# Substitutions in an antibody Fv modelled against Cupin

Target, Cupin (possibly a single domain of the protein): MKAGTGQAEVRSFGKPDEVREFPNGKLELLQVGGTVIGRATFKPGWRWSTSIQPLVGTKSCEAPHFQYHVAGRIHVVMDDGKEFDCGPGDVSLLPEGHDAWVIGDEPAVVVDFQGMADYAKNNL

Starting Fv, with heavy (HC) and light (LC) chains each numbered sequentially: VH: EVQLEESGPELVKPGASVKISCKASGYSITNSHMNWLRQKPGQGLEWIGWVFDTTTLYNEKFKDKATLTADTSSSIVYMHLSSLTSDDNAVYFCTRSDFRDPRDYWGEGTLLTVSS VL: DILMTQTPLSLPVSLGDQASISCRSSQSLLNVYGINPLEWYLQKPGQSPTLLIYKASKRISGVPDRFSGSGSGTDFTLKISRVEAEDLGVYYCFQLLNMQYTFGAGTKLEVK

In silico complex, binder last:
């Protein structure tokens, strides 16, 4: 996939191309340069295994993620048992196969540069 | 290694309630989906719901019939079935799903007989 | 509700034959990850069901390679390349999409 056709673009999550809602959160999508960039907002109490798993039916999140963490904190557990906390300013690269949940009482906000293309092609 | 032990057979009268238990040995259920299903005599399988710690999801058909709870400290899940009729005659299975293991583990089933 | 239609309901075979079981959903099962949360189970007489295939085509560890799952969207197939006596029983497909987890009615695989 190529990034753009050589044309400059500026897009804003203030005017998303699509908003998808799920239990305890939402995903805002932008198409930029032939790719899809997502901004996800997760409320306290969000956990992939309880909020998303019922919708998609896999045992863990199968989307790889390349994310910038804007706000809040998220705990991640990989299928192999490795664990991470991610907070504001962190950049994470997560392969497919993980669970995750919001830590604490503040919403978590992430910008996702990878794995959101499936959301643009498929219903959530 | 992982074994699910369901409570024994139940014989009850119409209108009664019953509580069926499922104990997991060899593993904690803290990070597991604990499902309940039923199979009526000579018929297929129906999913009733799951419990994950304090979070539950129910098949809409069963939301007024079944209540699922978990005691994660003892690794036991419970299913409470209310207002029983002969339509509830079935074997009830518990299952355990863990995100790090594609295999499911199944109990042997609990036979429920509702008869007057 | 997502309806799962299995065919045939009864499949008599001779041992060594190939067997093919179809499962059709009333809606596409393809999720946002591009994965079909479609499972195949075998229930032998007097036993609990055993998971054979997940994500439509992935075999559980220990399941013989004579079992294969295929399909996407609405049409799914379980094939057994050479049926053995231990394969006899009732096969169910099961879908886990959109909080609407449903089973097919089952296919009884039995000796002619």
């Amino acid at each position: 996939m190529k990034a753009g056709t050589g044309q400059a673009e500026v897009r804003s999550f203030g005017k998303p191309d699509e908003v998808r809602e799920f239990p305890n959160g939402k995903l805002e999508l932008l198409q930029v340069g032939g790719t899809v960039i997502g901004r996800a907002t997760f409320k306290p109490g969000w956990r992939w295994s309880t909020s998303i798993q019922p919708l998609v039916g896999t045992k863990s999140c199968e989307a790889p993620h390349f994310q910038y963490h804007v706000a809040g904190r998220i705990h991640v557990v990989m299928d192999d048992g490795k664990e991470f906390d991610c907070g504001p300013g962190d950049v994470s690269l997560l392969p497919e196969g993980h669970d995750a949940w919001v830590i604490g009482d503040e919403p978590a906000v992430v910008v996702d540069f990878q794995g959101m293309a499936d959301y643009a092609k498929n219903n959530l | 290694e992982v074994q699910l032990e369901e409570s024994g057979p139940e014989l009850v009268k119409p209108g009664a309630s019953v509580k069926i238990s499922c104990k997991a040995s060899g593993y904690s259920i803290t990070n597991s989906h604990m499902n309940w299903l039923r199979q009526k005599p000579g018929q297929g399988l129906e999913w009733i719901g799951w419990v994950f710690d304090t979070t539950t999801l129910y098949n809409e058909k069963f939301k007024d019939k079944a209540t699922l709870t978990a005691d994660t400290s003892s690794s036991i899940v419970y299913m409470h079935l209310s207002s029983l009729t002969s339509d509830d005659n079935a074997v009830y299975f518990c299952t355990r799903s863990d995100f790090r293991d594609p295999r499911d583990y199944w109990g042997e089933g609990t036979l429920l007989t509702v008869s007057s | 509700d997502i309806l799962m239609t299995q065919t045939p309901l009864s499949l008599p075979v001779s041992l060594g034959d190939q067997a093919s079981i179809s499962c059709r959903s009333s809606q596409s099962l393809l999720n946002v990850y591009g994965i079909n949360p479609l499972e195949w189970y075998l229930q032998k007489p007097g036993q609990s069901p055993t998971l054979l295939i997940y994500k439509a085509s992935k075999r559980i560890s220990g399941v013989p390679d004579r079992f294969s799952g295929s399909g996407s969207g609405t049409d799914f197939t379980l094939k057994i390349s050479r049926v053995e006596a231990e394969d006899l029983g009732v096969y169910y497909c099961f879908q886990l999409l959109n909080m609407q987890y449903t089973f097919g009615a089952g296919t009884k695989l039995e000796v002619k």

Every structure and outcome here is computed, so each verdict reflects a predicted interface and not a laboratory measurement.

## LC N98S

With LC N98S, the modelled interface deteriorates. In the starting design, the baseline, this CDR-L3 residue makes backbone-to-backbone hydrogen bonds with target P54 and L55. Serine instead packs against target L124, and the pose shifts. LC N31 loses its hold on target V56, and HC W50 leaves target T50. New contacts, including a salt bridge from LC E39 to target K59, do not compensate. Serine has the same backbone groups as asparagine, so the side chain probably matters indirectly, by shaping the loop.

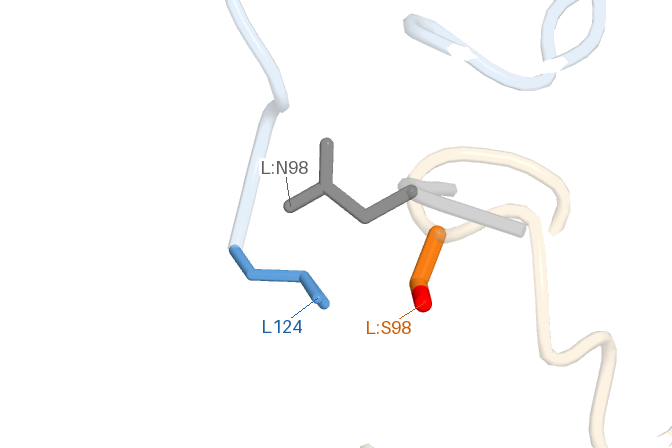
LC N98S near target L124, with the old binder laid onto the new pose, the old side chain in gray, the new one in orange and the target in blue. The close-ups each come from a single predicted structure, whose polar contacts are dashed; the text counts only contacts that most of the models share.

## LC V32T + LC N98D + LC Y101W

This variant is a far poorer predicted binder, with no reliable placement on the target. In the baseline, LC V32 in CDR-L1 rests against target Y119, N122 and L124, while LC Y101 in CDR-L3 hydrogen-bonds to target Q53. The substitutions put a hydroxyl into a packing contact, a charge beside the target's P54–L55 backbone, and a larger ring at LC 101. Any of these could be costly, and their effects cannot be separated.

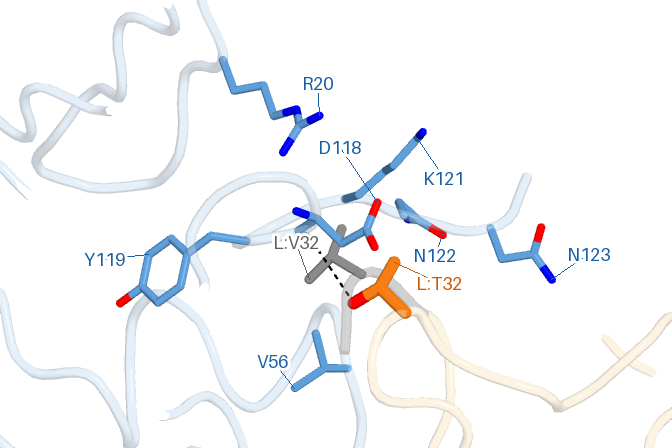
LC V32T with target R20, V56, D118, Y119, K121, N122 and N123.

## HC L57I

HC L57I makes the modelled interface deteriorate sharply, leaving the pose uncertain. The CDR-H2 leucine packs against the ring of target P54. Isoleucine is similarly hydrophobic but branches nearer the backbone, which may spoil the fit or disturb the local conformation. That modest contact does not by itself explain so large a loss.

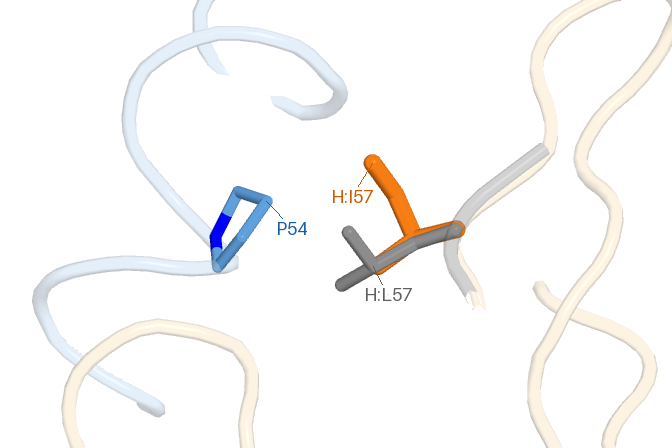
HC L57I beside target P54, with the variant laid onto the baseline pose.

## HC P102R + LC L97A + LC Y101A

Together these substitutions give a much poorer predicted binder that has no dependable pose. HC P102 in CDR-H3 uses its backbone to hydrogen-bond with target K59, and arginine would bring a like charge near that lysine. LC L97 only grazes target P54, L55 and V56, and LC Y101 bonds to target Q53. The alanines strip most of both side chains from CDR-L3. Repulsion and lost bulk are both plausible causes, but neither is isolated.

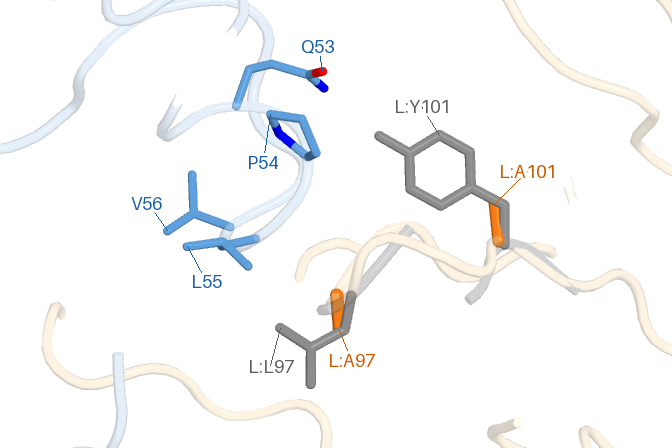
LC L97A and LC Y101A near target Q53, P54, L55 and V56, with the variant laid onto the baseline pose.

## HC W50Y + HC D101S + LC P37L

The modelled interface deteriorates severely in this variant, and no convincing complex emerges. HC W50 in CDR-H2 normally covers target T50 and P54, LC P37 in CDR-L1 lies against target V56 and G57, and HC D101 in CDR-H3 just brushes target K59. The variant shrinks an aromatic surface, removes an acid near a lysine and gives up a rigid proline. This result alone cannot apportion the damage.

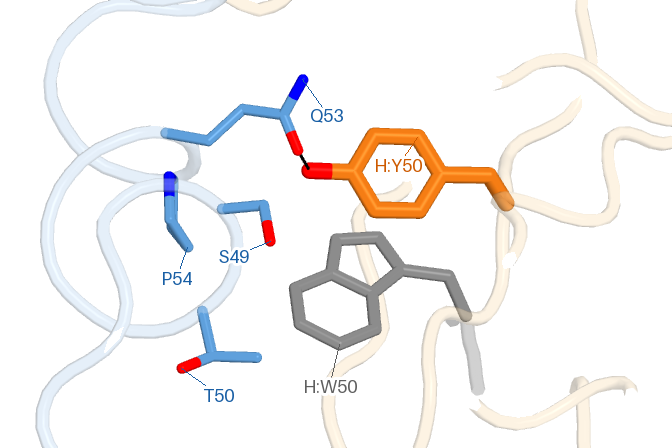
HC W50Y with target S49, T50, Q53 and P54.

## LC Y33F

LC Y33F leaves the modelled interface essentially unchanged. The CDR-L1 tyrosine hydrogen-bonds to target W48 and nestles among target W48, V56, C61, E62, A63 and Y119. Phenylalanine loses the hydrogen bond but keeps all of that packing, which suggests that the ring does the useful work. With no gain, the baseline retains tyrosine.

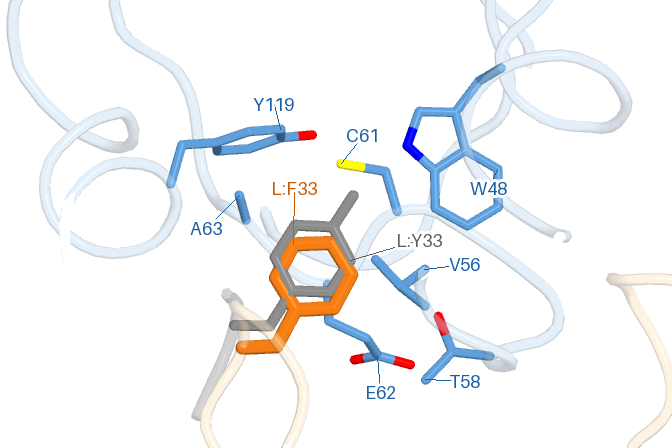
LC Y33F among target W48, V56, T58, C61, E62, A63 and Y119.

## HC N31D

As a predicted binder, HC N31D is about level with the baseline. The CDR-H1 asparagine hydrogen-bonds to target R47, and aspartate turns this into a salt bridge. Meanwhile, packing is lost between HC W50 and target T50, and between LC Y33 and target Y119. These losses may offset the charge pairing, or the salt bridge may simply add little over the neutral bond. Asparagine stays.

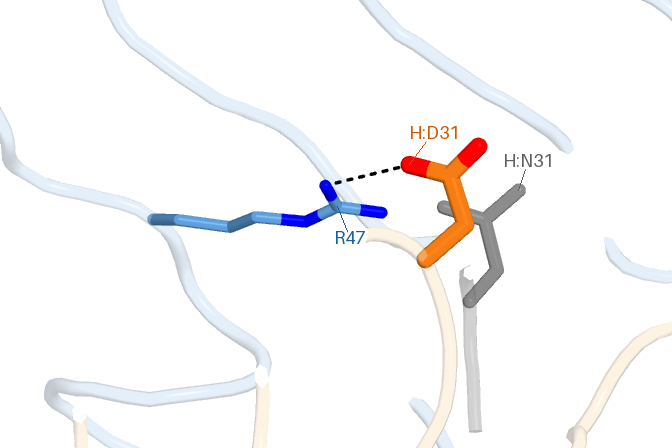
HC N31D beside target R47.

## HC D101W

HC D101W yields a far poorer predicted binder whose position on the target is unresolved. The aspartate makes only glancing contact with target K59, so direct contacts explain little. A bulky indole may distort CDR-H3, whose F99 packs against target K59, S60, V77, D79 and D99. Losing negative charge near the lysine could also contribute.

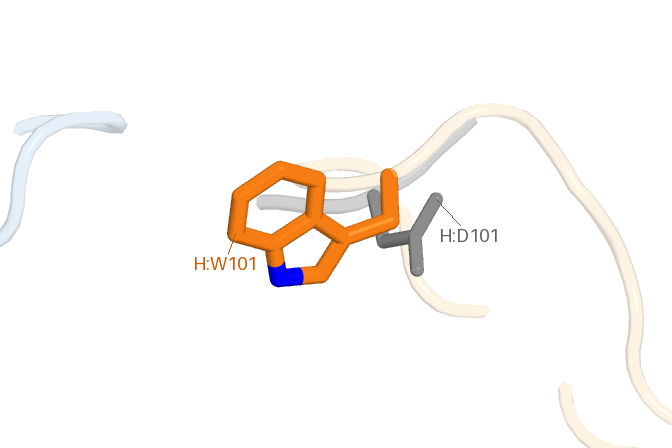
HC D101W laid onto the baseline pose, with no target residue close enough to be drawn.

## HC W50Y

On its own, HC W50Y causes the modelled interface to deteriorate drastically, again without a trustworthy pose. Tyrosine is aromatic, but its smaller ring probably cannot span target T50 and P54 as tryptophan does. This substitution would be enough to account for the earlier result with HC D101S + LC P37L, so the individual effects of those two remain unknown.

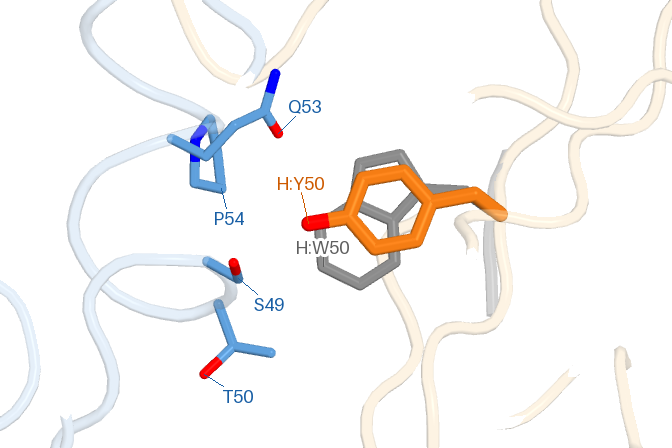
HC W50Y near target S49, T50, Q53 and P54, with the variant laid onto the baseline pose.

## HC H33R

With HC H33R, the Fv becomes a much poorer predicted binder and cannot be placed with confidence. The CDR-H1 histidine hydrogen-bonds to the backbone of target S49 and packs against S49 and Q53. Arginine can also donate hydrogen bonds, but it is longer, more flexible and positively charged. It likely fits badly where a compact ring meets this helical stretch.

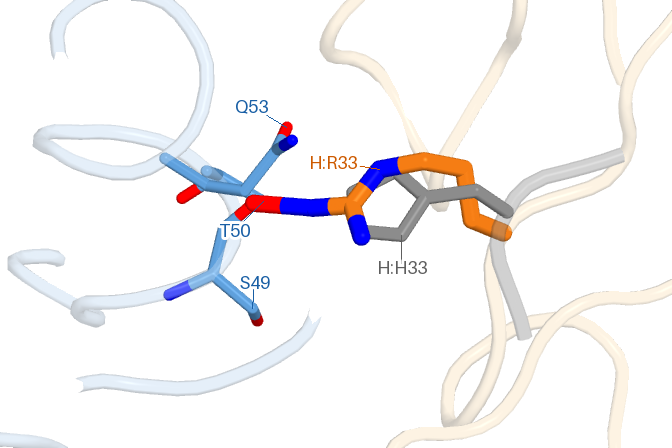
HC H33R with target S49, T50 and Q53.

## HC T55V + LC L30I + LC Y101F

The modelled interface improves, and this variant becomes the baseline. HC V55 in CDR-H2 packs against target T50 as threonine did, with a methyl replacing the hydroxyl. LC 30 in CDR-L1 makes no persistent target contact as either leucine or isoleucine. LC F101 gives up the tyrosine's hydrogen bond to target Q53 and packs on target P54 instead. More nonpolar contact around T50 and P54 is a reasonable explanation, although no single substitution can be credited.

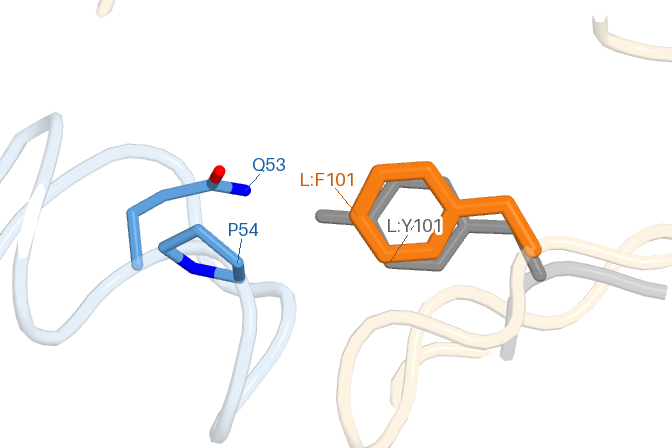
LC Y101F beside target Q53 and P54.

## HC P102E

Adding HC P102E gives a better predicted binder, which is carried forward as the baseline. Glutamate keeps the backbone hydrogen bond that proline made to target K59, and no new salt bridge appears, so the contacts do not explain the gain. Negative charge near the lysine may help at longer range, or removing proline may let CDR-H3 settle more comfortably.

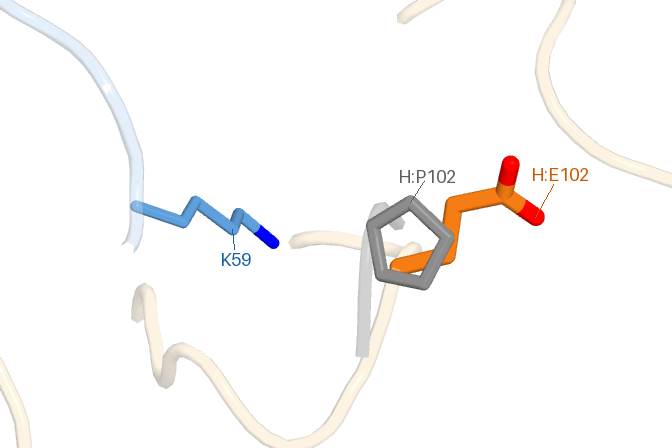
HC P102E near target K59.

## LC K55N

With LC K55N, the modelled interface improves, and the substitution joins the baseline. The CDR-L2 lysine forms a salt bridge with target E62, whereas asparagine only skims target G57 and T58. The neighbouring framework residue LC Y54 now packs against target K59, while HC D101 loses a backbone hydrogen bond that it makes to K59 in the preceding baseline. A shorter, neutral side chain may ease the approach to this target loop and reduce repulsion from K59, outweighing the lost bonds.

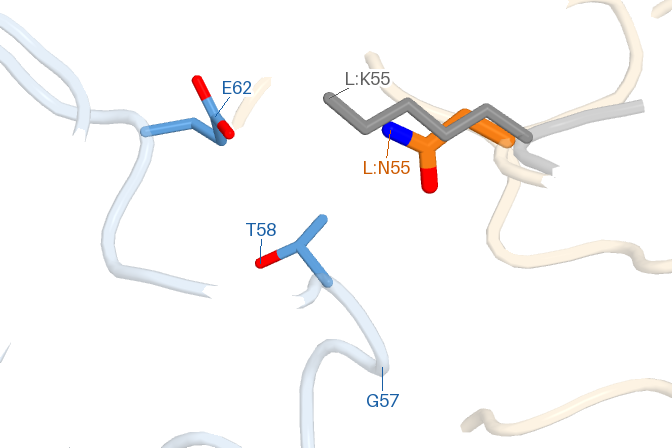
LC K55N with target G57, T58 and E62.

## HC N31V + LC G34E + LC F101M

This combination is a poorer predicted binder than the baseline and is not kept. HC V31 cannot reproduce the asparagine's hydrogen bond and only grazes target R47. LC G34 in CDR-L1 lightly touches target D118 and N122, while glutamate finds no lasting partner and may be repelled by D118. LC M101 retains only a faint contact with target P54.

Elsewhere, LC L96 trades its backbone hydrogen bond with target G57 for packing, and LC M99 loses target P23. New packing by LC V32 on target D118 and LC L97 on target V56 does not make up the difference. Any of the substitutions could be responsible.

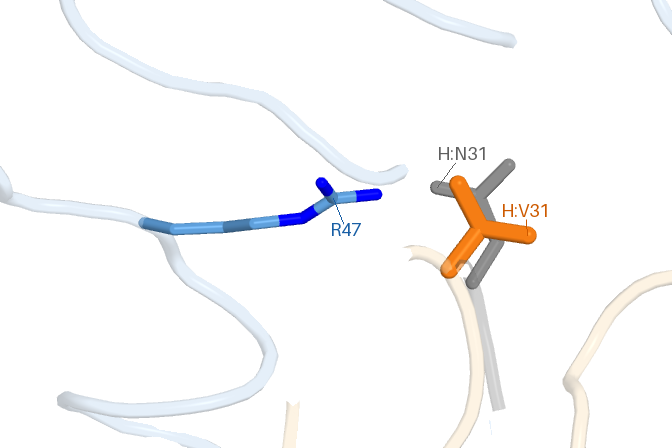
HC N31V beside target R47.

## The resulting design

The best design carries HC T55V + HC P102E + LC L30I + LC K55N + LC Y101F. It is a far better predicted binder than the starting Fv, and its interface is modelled with confidence.

Final sequence: VH: EVQLEESGPELVKPGASVKISCKASGYSITNSHMNWLRQKPGQGLEWIGWVFDTVTLYNEKFKDKATLTADTSSSIVYMHLSSLTSDDNAVYFCTRSDFRDERDYWGEGTLLTVSS VL: DILMTQTPLSLPVSLGDQASISCRSSQSLINVYGINPLEWYLQKPGQSPTLLIYNASKRISGVPDRFSGSGSGTDFTLKISRVEAEDLGVYYCFQLLNMQFTFGAGTKLEVK

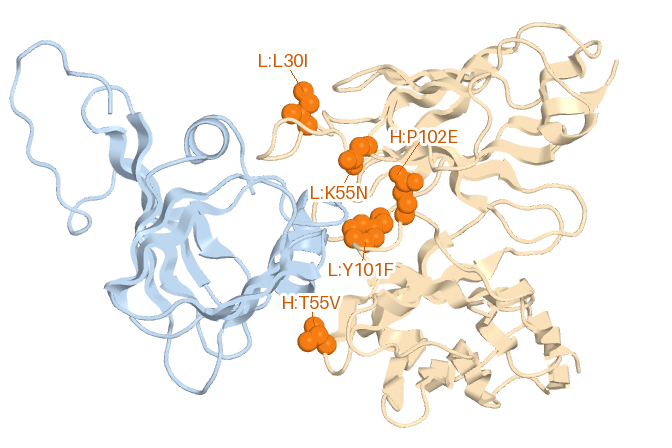
The final complex, with the target in pale blue, the binder in pale orange and the side chains that differ from the start as orange spheres.

## What the predictions favor against Cupin

The predictions favor closely fitted side chains over the target's helical S49–V56 region. That means a compact histidine at HC 33 against S49 and Q53, tryptophan at HC 50 across T50 and P54, and leucine at HC 57 on P54. Valine at HC 55 and phenylalanine at LC 101 suit the same surface, though their support comes from a combined variant. HC F52 and HC F99 supply further aromatic packing but are untested.

On the light chain, the models favor asparagine over serine at LC 98, preserving the CDR-L3 backbone bonds to target P54 and L55. An aromatic ring at LC 33 fits beside target W48, with or without a hydroxyl. Around target K59, glutamate at HC 102 and neutral asparagine at LC 55 are preferred. Target R47 accepts either asparagine or aspartate at HC 31.

The clearest changes to avoid are HC H33R, HC W50Y, HC L57I and HC D101W, each of which alone undoes the predicted pose. Conservative substitutions can be costly near target P54, and a salt bridge to target R47 or E62 brings no evident advantage in these models.